The target is phosphopantetheine adenylyltransferase from a Clostridiaceae bacterium.

Target sequence: MDRLVYSGTFDPFTNGHLDIALRAAKLCSELIILVLNNADKKSLFSFPERLDMIREIVAEQDNIRVDSWPGLLVDYCEKNKVTAIVRGLRSESDFHYERIMAVNNQKMLPECETIFMTASPEYSYISSTMVRTVASFGGNIDHLVPARIASIVADKMKEC

Starting minibinder: GKVKFISIPEFERLIATRDKKAIGRVLLRKALSATPRELDVIHEIQMMVFDGKFDEALDYFYRMAQ

All structures and binding changes described here are a model's predictions, not experimental observations.

The first mutant carries A31I in the binder's second helix, where Ala31 only grazes the target's Tyr97 and Met101. The edit is predicted to boost binding. Ile31 rests against Met101, suggesting that the larger hydrophobic side chain fills spare room in this design, although the binder's Gln46 loses its packing with the target's Asn104. This mutant becomes the template, the best design so far and the base for further edits.

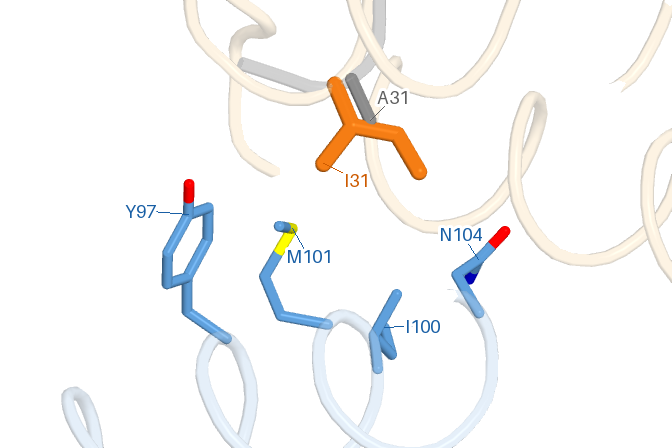
A31I beside the target's Tyr97, Ile100, Met101 and Asn104, with the old side chain in gray, the new one in orange and target residues in blue. Each close-up shows one of several predicted models, with close polar atoms joined by dashes; the text goes by what most predictions agree on, which may be fewer bonds.

The next mutant combines L28T, L39M and F50Y. Leu28 in helix 2 touches the target's Leu72 and Met101, while in helix 3 Leu39 meets Tyr97 and Ile100, and Phe50 meets Lys107 and Met108. Computed binding goes down. Met39 and Tyr50 keep those partners, but Thr28 loses Met101. Both Thr28 and Tyr50 hydrogen-bond to the target's Asn104, displacing the bond from the binder's His43. Trading hydrophobic contact for polar contact may be costly, though no single edit can be blamed.

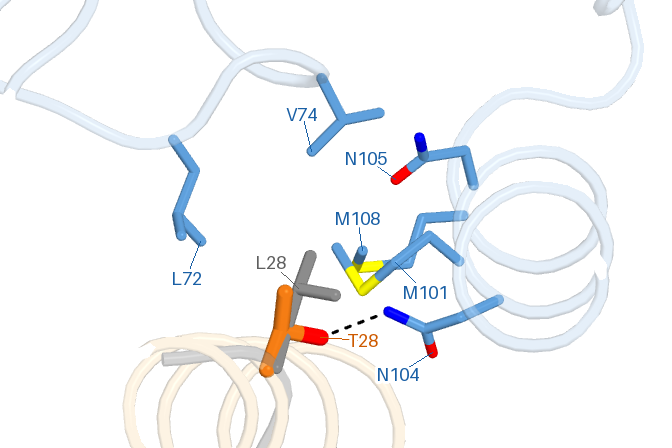
L28T among the target's Leu72, Met101, Asn104 and Met108.

R13A, I31A and L39K come together. Arg13, in helix 1, has no lasting target contact, Ile31 touches the target's Met101, and Leu39 lies against Tyr97 and Ile100. This mutant is far less likely to bind, by the model, which cannot place it reliably. A charge at position 39 plausibly suits that hydrophobic patch poorly, but its effect is mixed with the other two.

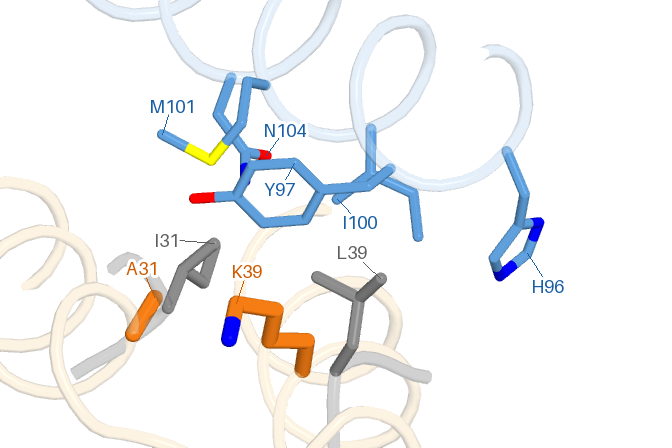
L39K and I31A near the target's Tyr97, Ile100 and Met101.

M47S changes a helix 3 methionine that spans the target's Val103 and Lys107. The modelled interface deteriorates sharply. Ser47 makes no stable contact, probably because it is too short to reach the valine or the hydrocarbon stem of the lysine.

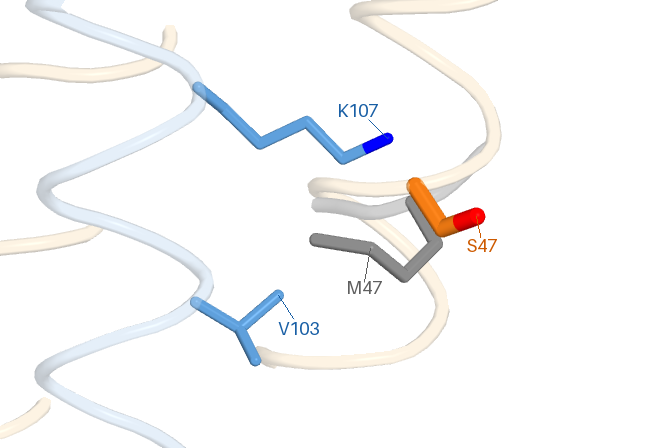
M47S opposite the target's Val103 and Lys107.

L28F puts an aromatic ring in place of the leucine that touches the target's Leu72 and Met101. By the score, the mutant is far inferior, and no dependable bound arrangement emerges. Phenylalanine is also hydrophobic, so the likely problem is the size and shape of its rigid ring.

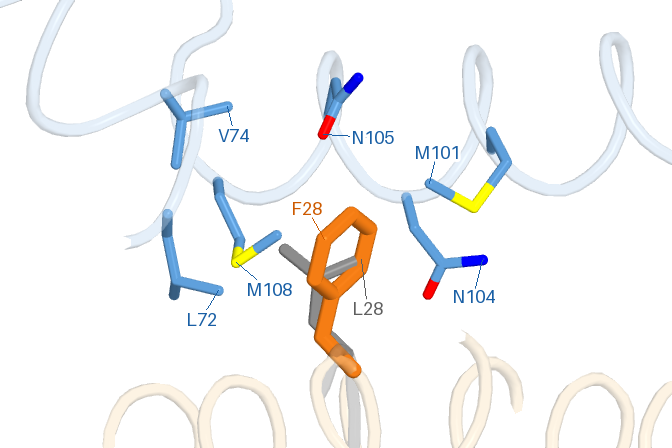
L28F surrounded by the target's Leu72, Val74, Met101 and Asn104.

K21R and L28R bring two arginines into helix 2. Lys21 just brushes the target's Met108, and Leu28 sits against Leu72 and Met101. The pair is predicted to diminish binding greatly. Yet Arg21 forms salt bridges with the target's Asp75 and Glu78 and a hydrogen bond to the Met108 backbone, while Arg28 keeps leucine's partners, adds Asn104 and hydrogen-bonds to Asn105. Partly burying a charge at position 28 may cost more than these contacts return. The binder also loses the bond from His43 to Asn104 and the contact from Met47 to Val103.

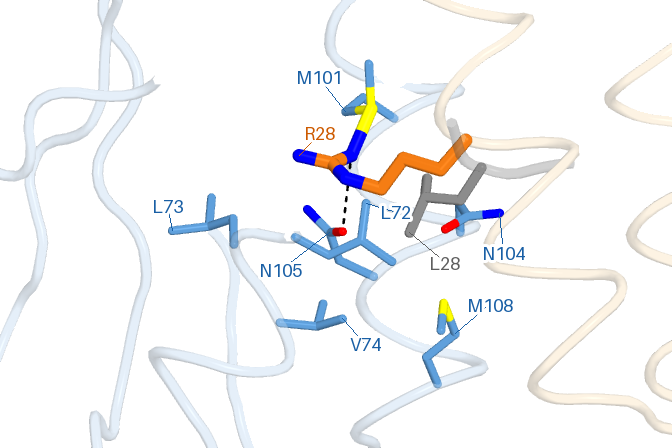
L28R with the target's Leu72, Met101, Asn104 and Asn105.

H43F replaces a helix 3 histidine that leans on the target's Ile100 and Val103 and hydrogen-bonds to Asn104. Computed binding drops steeply. Phe43 keeps both hydrophobic partners and adds Arg99, but cannot make the hydrogen bond. The site seems to prefer a smaller ring with polar atoms of its own.

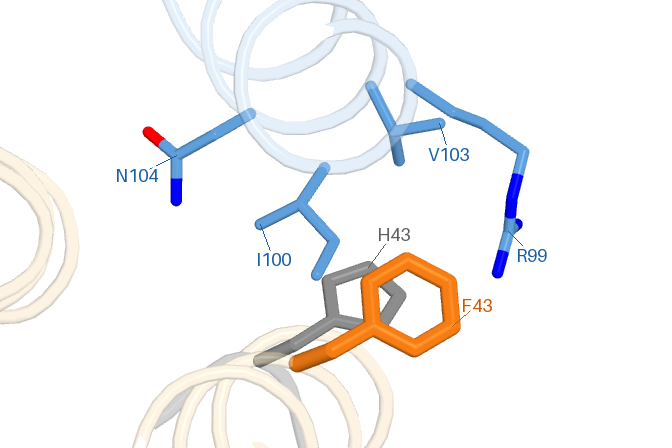
H43F facing the target's Arg99, Ile100, Val103 and Asn104.

L28F is now paired with R29Q. Both original residues touch the target's Leu72, and Leu28 also reaches Met101. The model finds this mutant much less likely to bind and gives it no trustworthy position. L28F did the same alone, so little can be learned about Gln29.

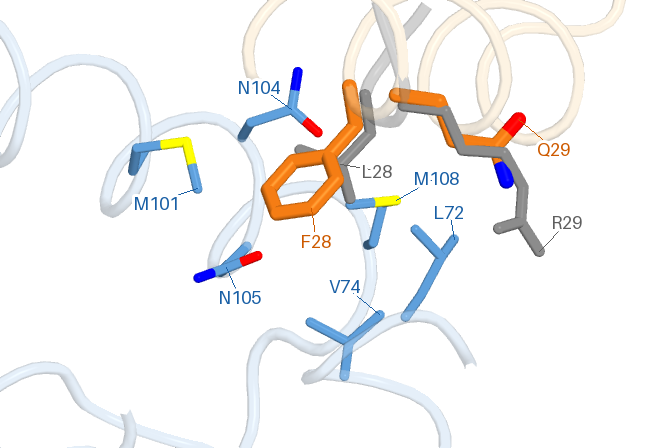
L28F and R29Q near the target's Leu72, Val74 and Met101.

Another mutant brings V3P, A22K and F50M. Val3 in a loop and Ala22 in helix 2 make no steady contact with the target, whereas Phe50 lies against its Lys107 and Met108. The result is inferior by the score. Met50 keeps both partners, and Pro3 and Lys22 stay out of the interface, so the contacts offer no explanation. A flexible chain may cover this patch less well than a ring, or the other edits may affect the binder's fold.

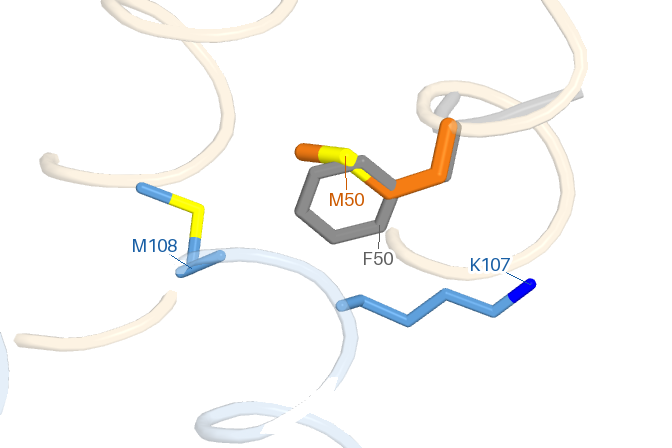
F50M next to the target's Lys107 and Met108.

R25N and L28Q both fall in helix 2. Arg25 touches the target's Leu72 and Met108 and forms a salt bridge with Asp75, while Leu28 contacts Leu72 and Met101. Computed binding falls a long way, and the binder's placement becomes uncertain. Asparagine lacks arginine's reach and charge, and glutamine makes a hydrophobic spot polar. Either could be responsible.

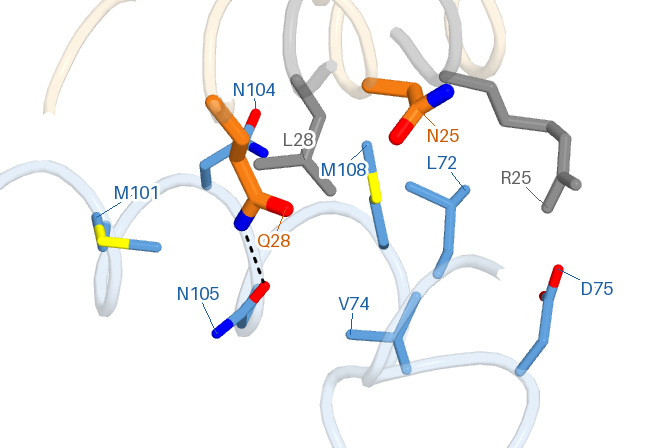
L28Q and R25N beside the target's Leu72, Asp75, Met101 and Met108.

On its own, F50Y adds a hydroxyl to the ring that meets the target's Lys107 and Met108. The modelled interface deteriorates. Tyr50 hydrogen-bonds to Asn104 and keeps Lys107 but leaves Met108. Nearby, the binder's His43 loses its bond to Asn104, and Met47 loses Lys107. The hydroxyl may rearrange this corner without enough gain to pay for it.

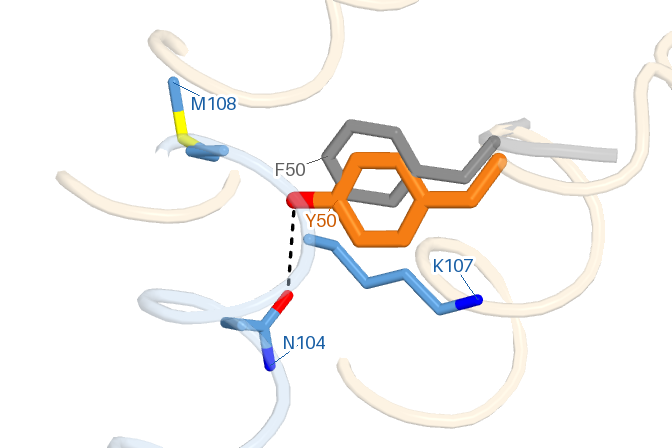
F50Y with the target's Asn104, Lys107 and Met108.

F50W tries a larger ring against the same target residues, Lys107 and Met108. Computed binding is essentially unchanged, and the template stays as it is. Trp50 holds both partners and hydrogen-bonds to Asn104. The binder's His43 and Met47 suffer the same losses as with tyrosine, so those losses alone cannot explain that result. Tryptophan's broader hydrophobic face may make up the difference.

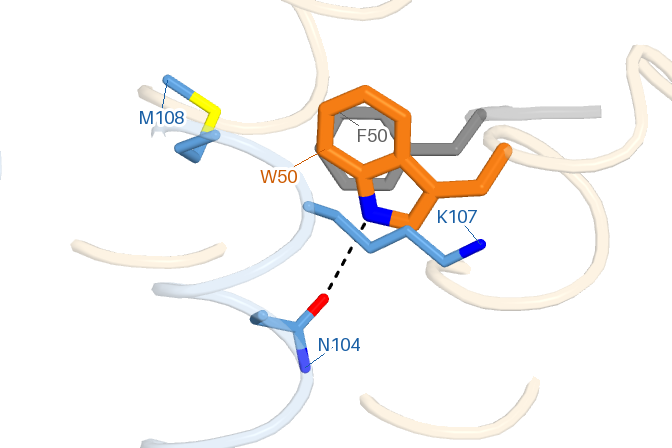
F50W with the target's Asn104, Lys107 and Met108.

H43Y returns to the histidine that touches the target's Ile100 and Val103 and bonds to Asn104. It is predicted to diminish binding severely. Tyr43 keeps the hydrophobic contacts, but its hydroxyl does not recover the hydrogen bond. As with phenylalanine, the larger ring appears to lack the geometry this site needs.

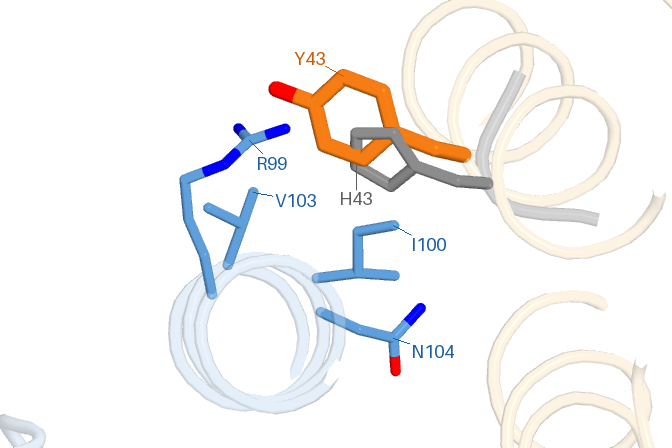
H43Y facing the target's Ile100, Val103 and Asn104.

L28D, L32D and F50A alter three hydrophobic residues. Leu28 contacts the target's Leu72 and Met101, Leu32 in helix 2 skims Tyr97 and Met101, and Phe50 covers Lys107 and Met108. The mutant is far inferior by the score, with no reliable binding position. Two negative charges near hydrophobic surface and the removal of a ring are all plausible causes.

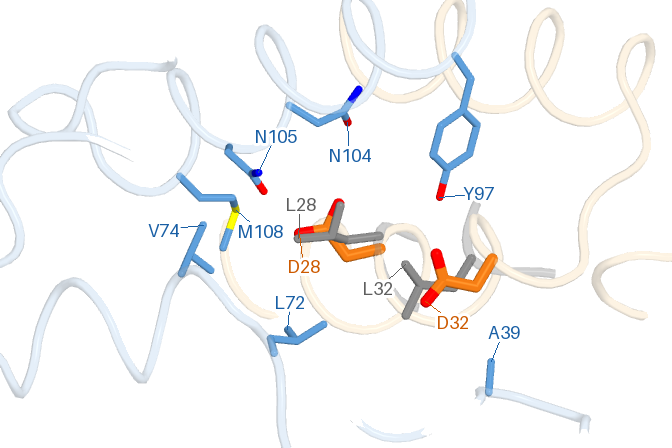
L28D and L32D, overlaid on the template's pose, near the target's Leu72, Val74 and Tyr97.

D40L swaps out the helix 3 aspartate that hydrogen-bonds to the target's His96. This mutant is less likely to bind, by the model. Leu40 makes only glancing contact with His96 and Ile100, so a polar bond seems to have been given up for very little packing.

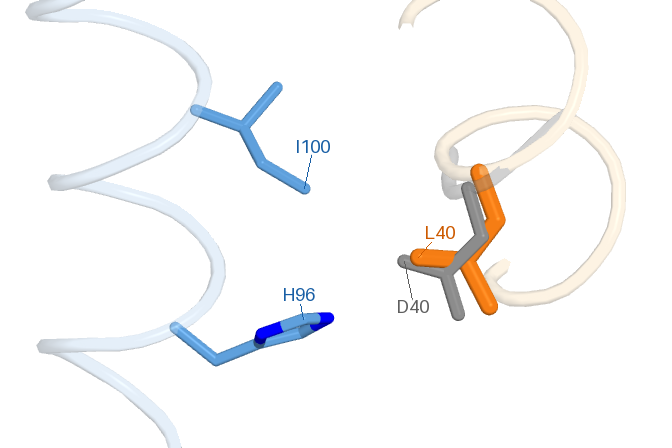
D40L near the target's His96 and Ile100.

L28F appears again, with D40N and F50I. The old residues meet the target at Leu72 and Met101 (Leu28), His96 (Asp40), and Lys107 and Met108 (Phe50). Computed binding goes down heavily, and the model settles on no convincing complex. Phe28 is enough to account for that, which leaves the effects of Asn40 and Ile50 unknown.

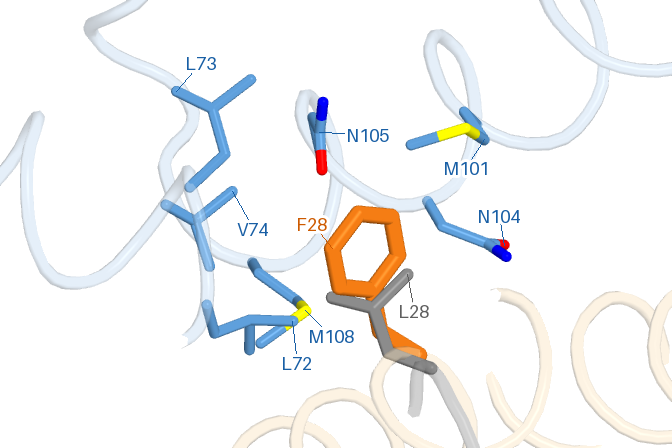
L28F among the target's Leu72, Val74, Met101 and Asn104.

L39Y and Q46Y place two tyrosines on helix 3. Leu39 lies against the target's Tyr97 and Ile100, and Gln46 hydrogen-bonds to Asn104. The modelled interface improves, and this mutant becomes the template. Tyr39 keeps contact with Tyr97, while Tyr46 bonds to the Asn104 backbone and lies along Asn104 and Lys107. Elsewhere, the binder's Arg25 gains a salt bridge to Glu78, Lys21 settles against Met108, and Leu28 loses Met101. Tyrosine's combination of a broad ring and a hydroxyl probably helps, though the credit belongs to the pair.

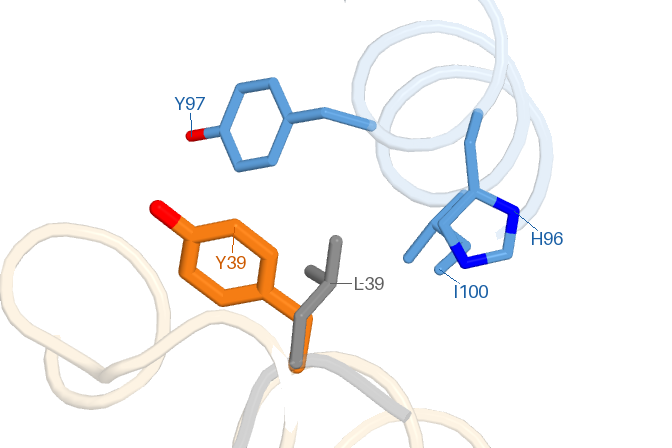
L39Y beside the target's His96, Tyr97 and Ile100.

M64Q changes a helix 4 methionine with no sustained target contact. The mutant is about level with the template by the score and is not carried forward. Gln64 also stays clear of the target, which probably explains the indifference.

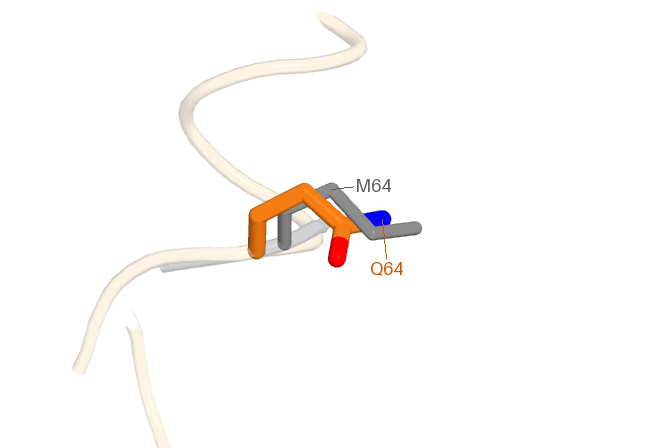
M64Q, with no target residue close enough to draw.

G1S, I31A and S33T are made together. Gly1, at the binder's tip, has no regular target contact. In helix 2, Ile31 touches the target's Met101, and Ser33 grazes the target's loop residue Asp40. The combination is predicted to boost binding, and all three edits are kept. Thr33 now rests against that aspartate, while Ser1 and Ala31 make no steady contact. The binder's Tyr39 gains hydrogen bonds to the backbone of the target's Tyr97 and Met101. Shrinking residue 31 may give this tyrosine room, which would explain why isoleucine helped only while residue 39 was leucine, but no mutant isolates that effect.

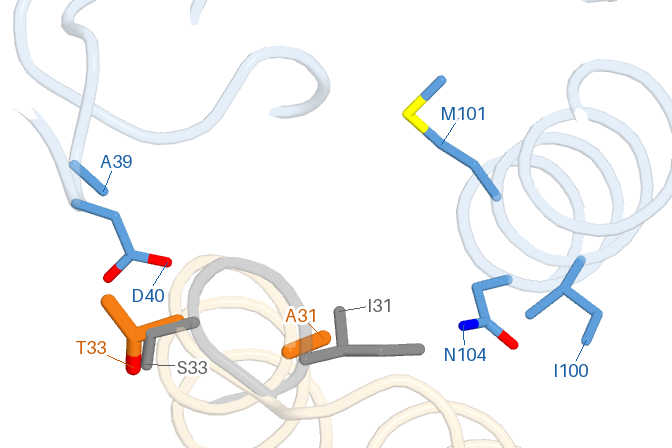
I31A and S33T near the target's Ala39, Asp40, Ile100 and Met101.

That mutant is the best design overall. It differs from the start by G1S, S33T, L39Y and Q46Y, is far superior to it by the score, and has a confidently modelled interface.

Final minibinder: SKVKFISIPEFERLIATRDKKAIGRVLLRKALTATPREYDVIHEIYMMVFDGKFDEALDYFYRMAQ

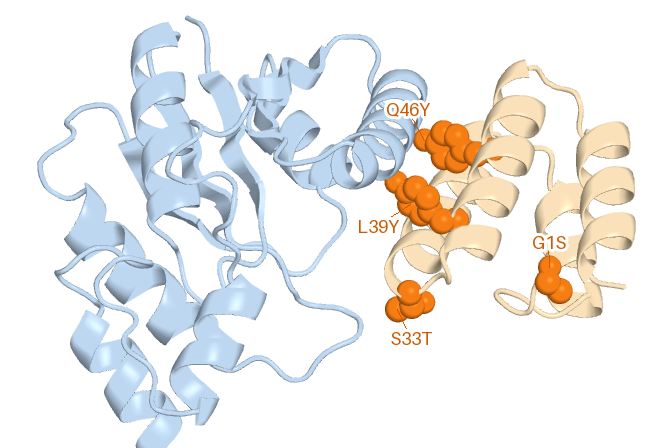
The whole final complex, with the target in pale blue, the binder in pale orange and side chains that differ from the start as orange spheres.

The predictions favor a binder whose second and third helices cover the target's surface from His96 to Met108, along with Leu72. On helix 2, they favor leucine at 28, against the target's Leu72 and Asn104. Every mutant with an aromatic, polar or charged residue there fares worse, though only phenylalanine is tried alone. Arg25 supplies a long, positive side chain for the target's Asp75 and Glu78, with supporting contacts from the binder's Lys21, Arg29 and Thr33. The preferred size at 31 seems to depend on its surroundings: isoleucine with Leu39, alanine in the final combination with Tyr39.

On helix 3, the model favors tyrosines at 39 and 46 as a pair, each combining packing with hydrogen bonding to the target's backbone. It prefers aspartate at 40 for the target's His96, histidine at 43 for Ile100, Val103 and Asn104, and a long hydrophobic methionine at 47 for Val103 and Lys107. Position 50 suits phenylalanine or tryptophan against the target's Lys107 and Met108. The predictions argue against leucine at 40, phenylalanine or tyrosine at 43, serine at 47 and tyrosine at 50, and against assuming that extra polar contacts will make up for a poorly fitting side chain.